User: A binding site that mixes greasy side chains with acids is awkward: the apolar part wants to be covered, and the acids want partners rather than burial against carbon. The target here is a colicin immunity protein from Clostridium, and the binder is a 92-residue minibinder.
Target sequence: MNNKLSREELIDLVNIIMNSGVDSKTGKEYTDSEVIRMVQIFESNITSPDGSDLIFYPDLCGLKIDASAEEIVDAGLNYKAGENN
Starting binder sequence: MSVIERNKDKLAKLPPEAREFLYEYYEKGGRAERSSKDVYGLDMSKEQALILYEVASEVLDELAREGVLSPKKAKLLHYADLFSMKKALERQ

Modelled complex:
């Protein structure tokens, strides 16, 4: 069975990464190592070849520079192999 | 003395594309034509990847001190560099 995260769980992960490792819902602070693990988890759960660039460099991936966690996750999950040039 | 000038000798050890990444980071406030993943994917030794990470971190810290980057954005780019550097070291 895949240990896949839901869309909502991925959005929560990306929000933590984008909020300097702090979960705004709980106030929990994660170490840098824990955040890097969250980036690895994000990459393993999406199909886009852009991977973590979606989070760190969204404008290089065709997103707005200020893309939301939702937009980032949706781009990662909705990738279709025949669309890249 | 700027962060670029302080690190001139370290920069000389890097491939040209990595030096350009650091110049763009500094000149454009943390933006570059290439992502950290692309730069750390260059043909570099472990020593070069560590140097790149060290200097990139200093550039981001200076941009944050100067108010060019918010603390959140600076930290986000630190994660990008850390993640990419660790992946590069694992490949070797």
């Amino acid at each position: 069975m895949n240990n896949k995260l839901s869309r909502e769980e991925l959005i929560d992960l990306v929000n933590i990464i984008m909020n300097s490792g702090v979960d705004s819902k709980t106030g929990k602070e994660y170490t840098d190592s824990e955040v890097i693990r969250m980036v690895q988890i994000f990459e393993s759960n999406i199909t886009s070849p852009d991977g973590s660039d979606l989070i760190f460099y969204p404008d290089l991936c065709g997103l707005k520079i200020d893309a939301s966690a939702e937009e980032i996750v949706d781009a990662g999950l909705n990738y279709k192999a025949g669309e890249n040039n | 003395m700027s962060v670029i000038e302080r690190n001139k000798d370290k920069l000389a050890k890097l491939p040209p594309e990595a030096r350009e990444f650091l110049y763009e980071y500094y000149e454009k406030g943390g933006r570059a034509e290439r992502s950290s993943k692309d730069v750390y994917g260059l043909d570099m030794s472990k020593e070069q990847a560590l140097i790149l990470y060290e200097v990139a971190s200093e550039v981001l810290d200076e941009l944050a001190r100067e108010g060019v980057l918010s603390p959140k954005k600076a930290k986000l780019l630190h994660y990008a560099d850390l993640f990419s550097m660790k992946k590069a070291l694992e490949r070797q």
What does the site look like up close?

Advisor: On the target, Ile17, Met18, Val35, Ile36, Val39, Phe56, Tyr57, Leu60 and Ile65 supply the apolar and aromatic surface. Asp32, Glu43, Asp53 and Asp59 supply negative charge. One caution: the structures are predicted, and every verdict below is computed from their modelled interfaces, not measured, so whether any design really binds is unknown.

User: Start with R91K, near the end of the binder's helix 5. Is this mutant going to bind the target worse?

Advisor: No, about equally, by prediction. Neither Arg91 nor Lys91 has a steady contact with the target, and the positive charge is kept. The starting design stays the reference.

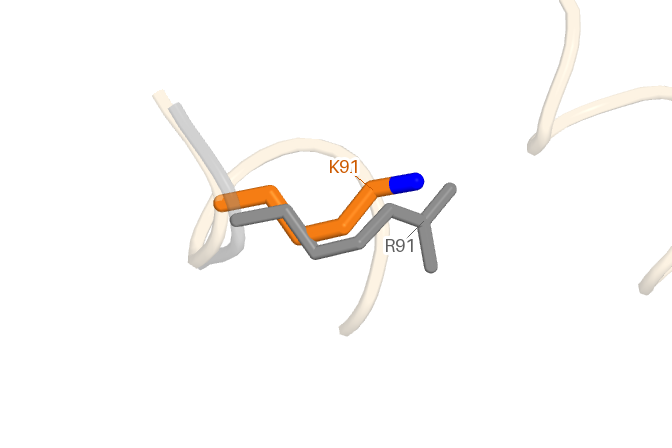
R91K in close-up, old side chain gray and new one orange; no target residue, which would be blue, is near enough to be drawn. Dashes in these pictures mark polar contacts in a single prediction; the description keeps to bonds found in a majority of the models.

User: Next, A32V+S35Q+G41S: two loop positions and one in helix 3. Is this mutant a poorer binder than the reference?

Advisor: No, it is predicted to be a better binder. Gln35 keeps the hydrogen bond to the target's Asp53 and the packing on Tyr57 that Ser35 had, and adds packing on Leu60. Val32 touches Leu60 only lightly, as Ala32 did, and position 41 has no steady contact before or after. Some contacts elsewhere disappear, including Tyr25's hydrogen bond to Tyr57, so the contacts don't say which edit helps. All three are carried into the new reference.

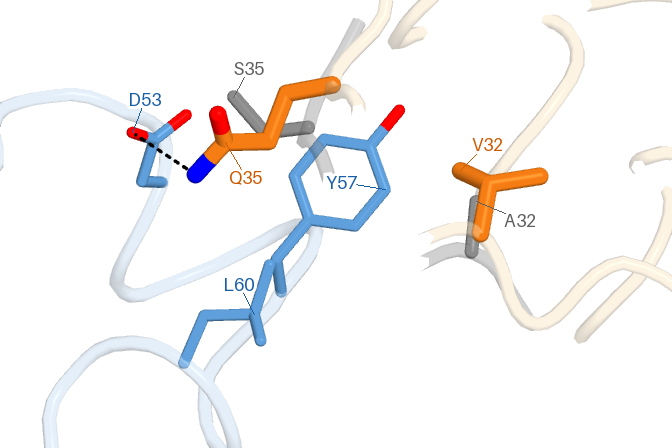
A32V and S35Q beside target residues Asp53, Tyr57 and Leu60.

User: On that reference, take R31I in the loop. Beneficial, detrimental or neutral?

Advisor: Detrimental, in the prediction. Arg31 forms a salt bridge with the target's Asp59, while Ile31 makes no steady contact at all. An uncharged side chain cannot pair with that acid, which probably explains the loss. The reference keeps Arg31.

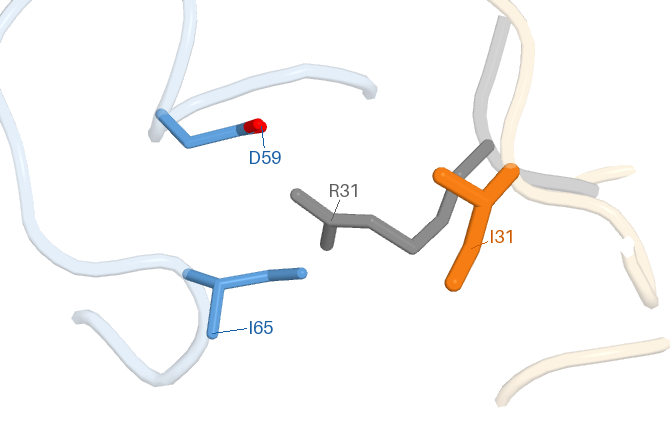
R31I beside target residues Asp59 and Ile65.

User: And R31L, at the same position? Better binder, worse binder, or equivalent?

Advisor: Worse binder, again as predicted. Leu31 also gives up the salt bridge with Asp59, and gains only a light touch on the target's Ile65. As with isoleucine, the missing charge is the likely cause. Arg31 stays.

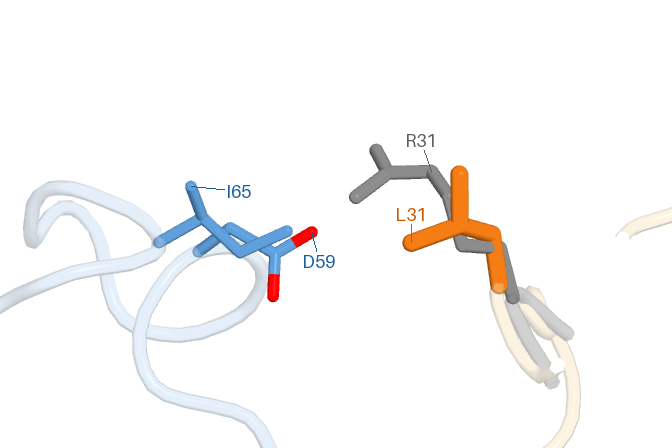
R31L beside target residues Asp59 and Ile65.

User: Now Q35S, which puts the original loop residue back while leaving A32V+G41S in place. What does it do to binding?

Advisor: It enhances predicted binding. Ser35 keeps the hydrogen bond to Asp53 and the packing on Tyr57, losing only Gln35's packing on Leu60. Around it, Tyr25 regains its hydrogen bond to Tyr57, Arg31 packs on Ile65 and Val32 packs on Tyr57. Since this is a single edit, the gain belongs to it; perhaps the smaller side chain lets its neighbors settle closer. The reference now carries A32V+G41S, with Ser35.

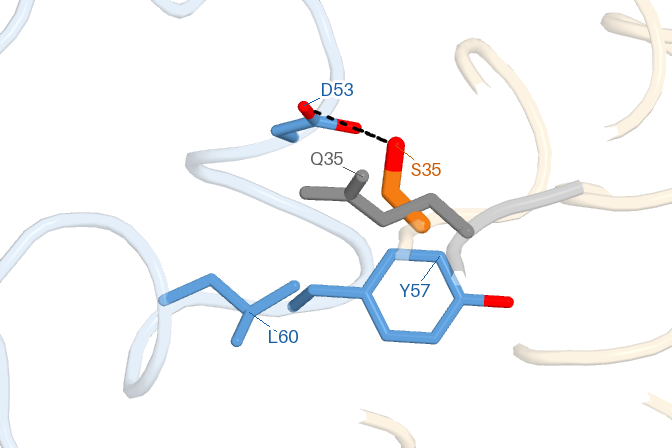
Q35S beside target residues Asp53, Tyr57 and Leu60.

User: Then Y25V+S35I+K37L+K72T, spread over helix 2, the loop, helix 3 and helix 5. Is this mutant going to bind the target worse?

Advisor: Yes, far worse, by prediction. Tyr25's hydrogen bond to Tyr57 goes, and so does Ser35's to Asp53; Ile35 has only a backbone hydrogen bond to Tyr57. Lys37 had a salt bridge with Asp53 and a hydrogen bond to the backbone of Asp50, and Leu37 has neither. Thr72 lightly touches Met18 and Ser20 where Lys72 hydrogen-bonded to Asn19. Four polar side chains are replaced together, so the blame can't be divided. The reference is unchanged.

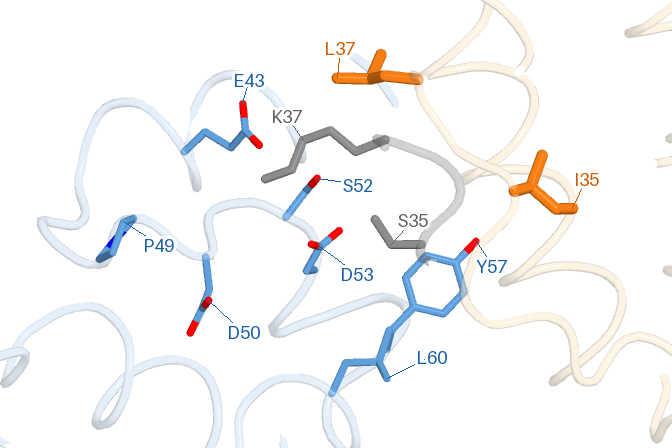
S35I and K37L among target residues including Asp50, Asp53, Tyr57 and Leu60.

User: What about K37R+Y79F+A80G+L82F, mostly in helix 5? Is it a poorer binder than the reference?

Advisor: Yes, a much poorer binder in the prediction. Arg37 keeps the salt bridge with Asp53 but loses the hydrogen bond to Asp50's backbone. Tyr79 packs on a broad set, from Ile17 to Phe56, and hydrogen-bonds to the backbone of Ser20 and Gly21; Phe79 packs only on Val35 and Phe56. Gly80 barely reaches Phe56, and Phe82 loses Leu82's packing on Ile36. Phenylalanine has no hydroxyl for those hydrogen bonds, a plausible part of the damage, but the edits are not separated. The reference stands.

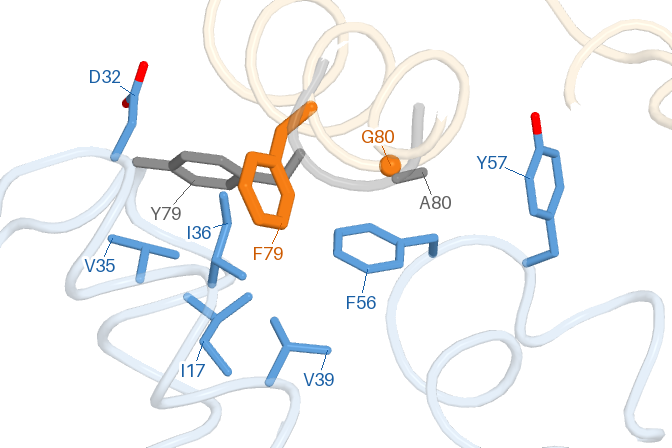
Y79F and A80G among target residues including Asp32, Val35, Phe56 and Tyr57.

User: Choose one label for F21A+K37I+A80I+F83Q, which touches helices 2, 3 and 5: beneficial, detrimental, or neutral?

Advisor: Detrimental, and by a wide predicted margin. The model finds no dependable placement for this mutant, so its new contacts can't be read. In the reference, Phe83 packs on Ile36, Val39, Gln40, Glu43 and Ser52, and Lys37 pairs with Asp53. Trading a large aromatic for a polar side chain and a charge for an apolar one may both hurt, though neither is isolated. Nothing is carried forward.

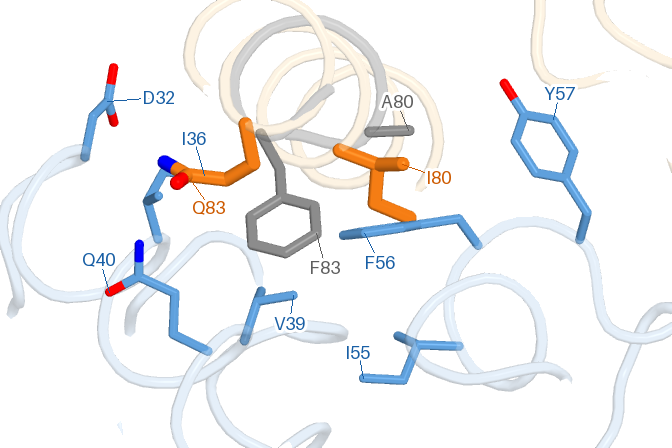
A80I and F83Q, with the mutant laid onto the earlier design's pose, near target residues including Ile36, Val39, Phe56 and Tyr57.

User: Evaluate K75R+L77I+A80L+K86L, all in helix 5: better binder, worse binder, or equivalent?

Advisor: Far worse binder, as predicted. Arg75 keeps both the packing on Ser20 and the salt bridge with Asp32, and Leu80 still packs on Phe56 and Tyr57. Position 86 has no steady contact either way. The visible losses center on Tyr57: Ile77 no longer packs there, and Tyr25 and Ser36 lose their hydrogen bonds to it. That may be the cause, but no single edit can be blamed. The reference holds.

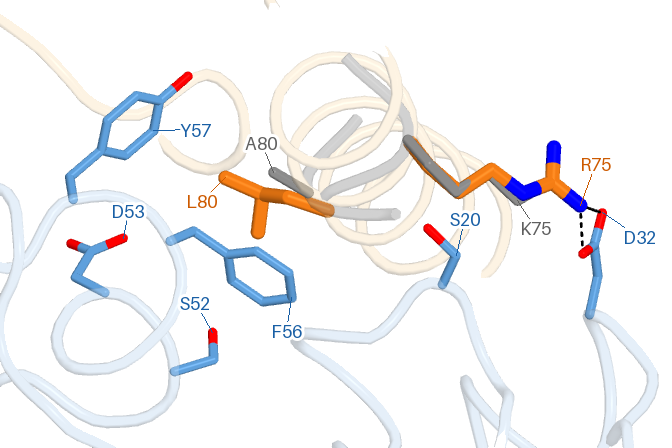
K75R and A80L among target residues including Asp32, Phe56 and Tyr57.

User: Explain what F21Y+V32A+R34Q+L82F does to binding; it covers helix 2, the loop and helix 5.

Advisor: It impairs predicted binding severely. Tyr21 touches Tyr57 as lightly as Phe21 did, and Gln34 touches Leu60 as lightly as Arg34 did. Phe82 even packs on Asp32 as well as Ile36. Ala32, though, only grazes Tyr57, where Val32 packed on it, and Tyr25's hydrogen bond to Tyr57 goes. These modest losses don't fully explain so large a drop. The reference remains.

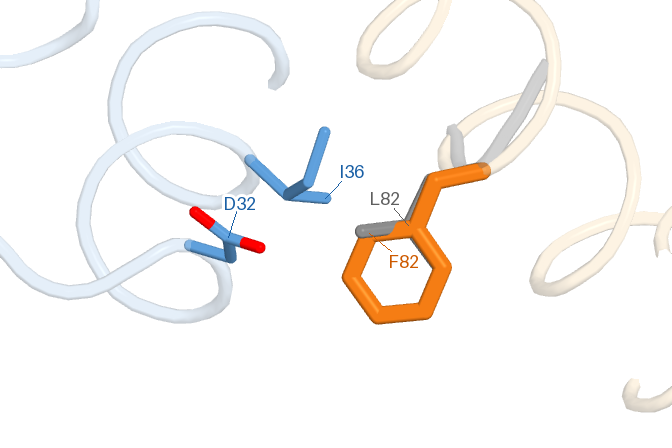
L82F beside target residues Asp32 and Ile36.

User: Now E33L+S35G+Y79N, two loop edits and one in helix 5. Is this mutant going to bind the target worse?

Advisor: Yes, far worse, in the prediction. Asn79 only brushes Asp32, Val35, Ile36 and Phe56, and the hydrogen bonds to the backbone of Ser20 and Gly21 vanish. Gly35 loses the hydrogen bond to Asp53, while Leu33 touches Leu60 as faintly as Glu33 did. A small polar side chain can't cover what tyrosine covers, a likely contributor alongside the bare glycine. The reference is kept.

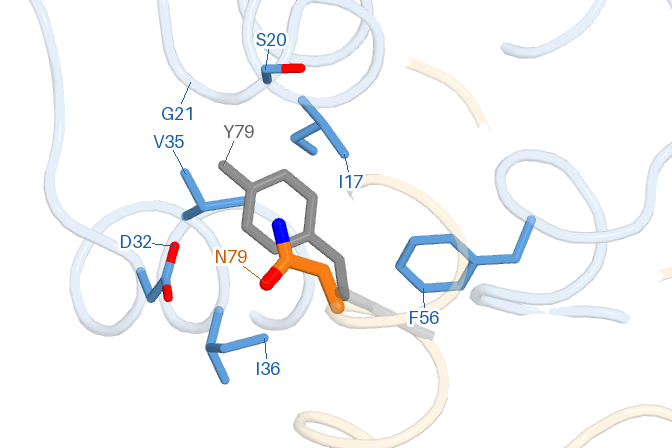
Y79N among target residues including Ser20, Gly21, Asp32 and Phe56.

User: Is V32E+K72D+A80G+F83H, with one loop edit and three in helix 5, a poorer binder than the reference?

Advisor: Yes, a far poorer binder by prediction. His83 keeps Ile36 and Val39 and hydrogen-bonds to Glu43, but no longer packs on Gln40 or Ser52. Gly80 barely reaches Phe56 and loses Tyr57. Glu32 still packs on Tyr57, and Asp72 trades Asn19 for a hydrogen bond to Ser20. Two new acids facing an already acidic site are a plausible handicap, mixed here with the lost packing. No edit is retained.

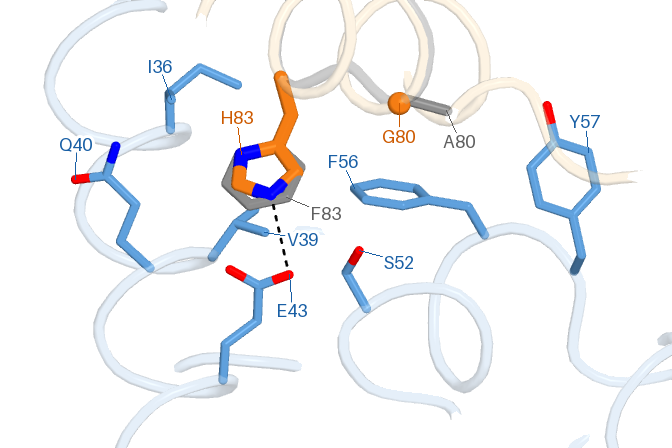
A80G and F83H among target residues including Ile36, Val39, Glu43 and Phe56.

User: Take F83L alone, then, in helix 5. Beneficial, detrimental or neutral?

Advisor: Detrimental, as predicted. Leu83 still packs on Ile36, Val39 and Gln40, but no longer on Glu43 or Ser52. The smaller, non-aromatic side chain probably covers too little. With only one edit, the loss is clearly tied to this position. Phe83 stays in the reference.

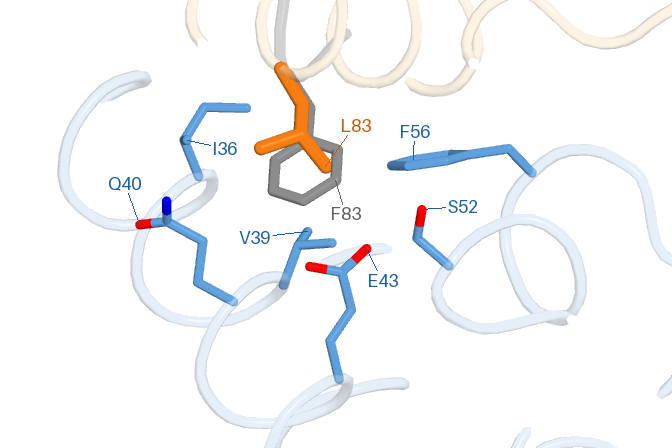
F83L among target residues including Ile36, Val39, Glu43 and Ser52.

User: And F83Y at that position: better binder, worse binder, or equivalent?

Advisor: Equivalent, in the prediction. Tyr83 keeps all of Phe83's packing and adds a hydrogen bond to Glu43. The ring is preserved, which likely explains why nothing is lost; the extra hydrogen bond brings no visible gain. The reference still has Phe83.

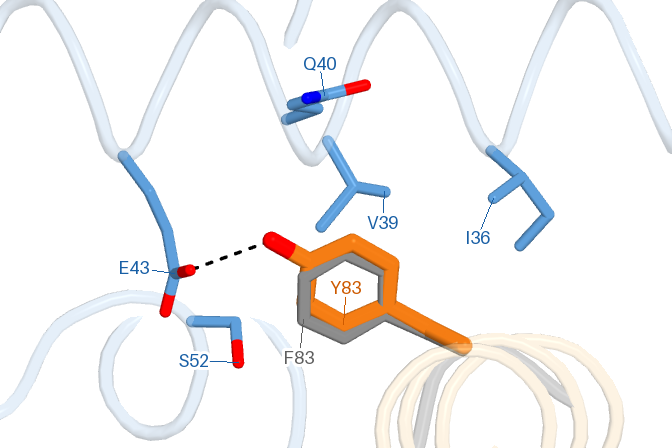
F83Y among target residues including Ile36, Val39 and Glu43.

User: What does L11I+R31I+F83Y+K86L do to binding? That is helix 1, the loop and two places in helix 5.

Advisor: It enhances predicted binding. Tyr83 again keeps the ring's packing and reaches Glu43. Ile31 gives up the salt bridge with Asp59 but, unlike in the earlier R31I mutant, packs on Ile65. Leu86 lightly touches Ile36, while position 11 has no steady contact. F83Y alone is neutral, so it doesn't account for the gain by itself, and the contacts don't settle what does. All four edits join A32V+G41S in the new reference.

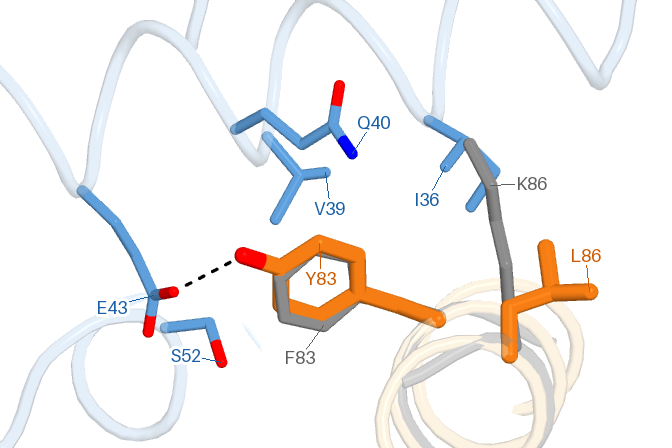
F83Y and K86L among target residues including Ile36, Val39 and Glu43.

User: On that reference, try R34I+K75Y+L76Y+L86W, one loop edit and three in helix 5. Is this mutant going to bind the target worse?

Advisor: Yes, far worse, by prediction. The modelled complex is too uncertain to read any new contacts. What is at stake is clear: Lys75 pairs with Asp32, and Leu76 packs on Ile17, Met18 and Phe56. Tyrosine at 75 can't replace the positive charge, and the added bulk may not fit, but the edits are not separated. The reference is unchanged.

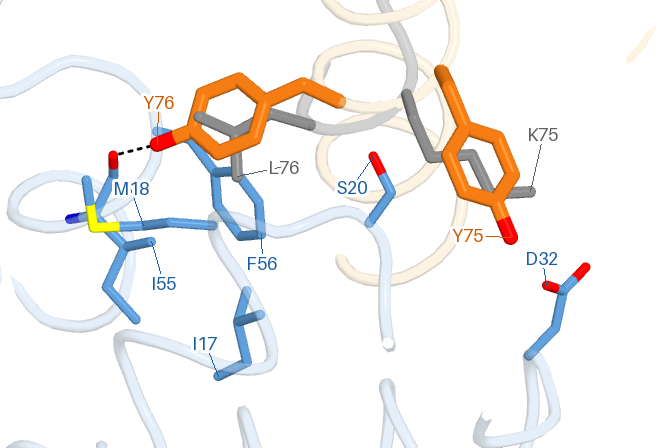
K75Y and L76Y among target residues including Ile17, Met18, Asp32 and Phe56.

User: And F21Y+V32E+Y79K+L82I, in helix 2, the loop and helix 5? Is it a poorer binder than the reference?

Advisor: Yes, a far poorer binder as predicted. Lys79 forms a salt bridge with Asp32 and still packs on Val35 and Phe56, but loses the hydrogen bonds to the backbone of Ser20 and Gly21. Glu32 drops Val32's packing on Tyr57. Ile82 keeps Ile36, and Tyr21 changes little. The new salt bridge evidently doesn't make up for the combined losses. The reference stays.

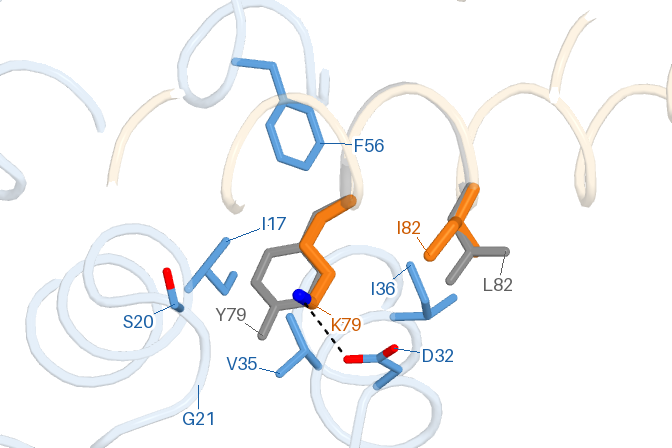
Y79K and L82I among target residues including Ser20, Gly21, Asp32 and Ile36.

User: Which design stands as the best overall?

Advisor: The one carrying L11I+R31I+A32V+G41S+F83Y+K86L, predicted to bind far better than the starting design.
Final binder sequence: MSVIERNKDKIAKLPPEAREFLYEYYEKGGIVERSSKDVYSLDMSKEQALILYEVASEVLDELAREGVLSPKKAKLLHYADLYSMLKALERQ

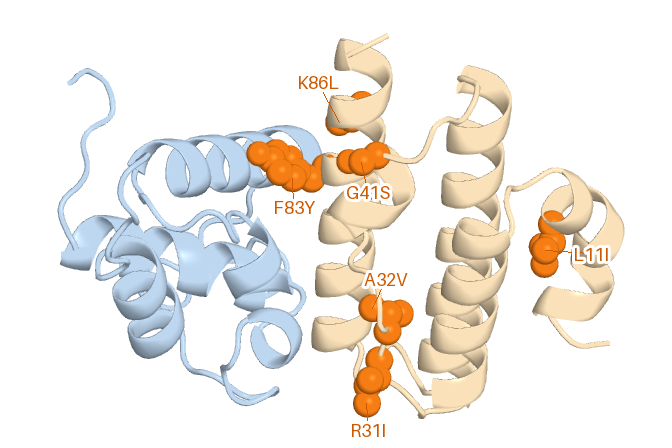
The whole final complex, target pale blue and binder pale orange, with side chains that differ from the start shown as orange spheres.

User: So what does this target want from a binder?

Advisor: The predictions favor a helix 5 that covers the greasy surface and a loop and helix 3 that answer Tyr57 and Asp53. Position 83 wants a large aromatic: phenylalanine and tyrosine rank alike, and leucine alone is worse. Tyr79 offers both a ring and hydrogen bonds; phenylalanine, asparagine and lysine there all appear in far worse mutants, though never alone. Leu76, Leu77, Ala80 and Leu82 add apolar packing, and changes to them fare badly only in groups, so their separate worth is unproven.

Among the polar positions, serine at 35 beats glutamine in a direct swap. Lysines at 37, 75 and 87 pair with Asp53, Asp32 and Glu43; the first two are tested only in groups, the last not at all. Position 31 depends on its surroundings: losing arginine hurts alone beside Gln35, yet isoleucine is accepted in a better mutant with Ser35. Valine at 32 sits in every improved design, but is never isolated.

What to avoid, on these predictions, is shrinking the aromatic at 83. More tentatively, avoid adding acids near this acidic site, removing the lysines that answer it, or trading Tyr79's mixed contacts for charge alone.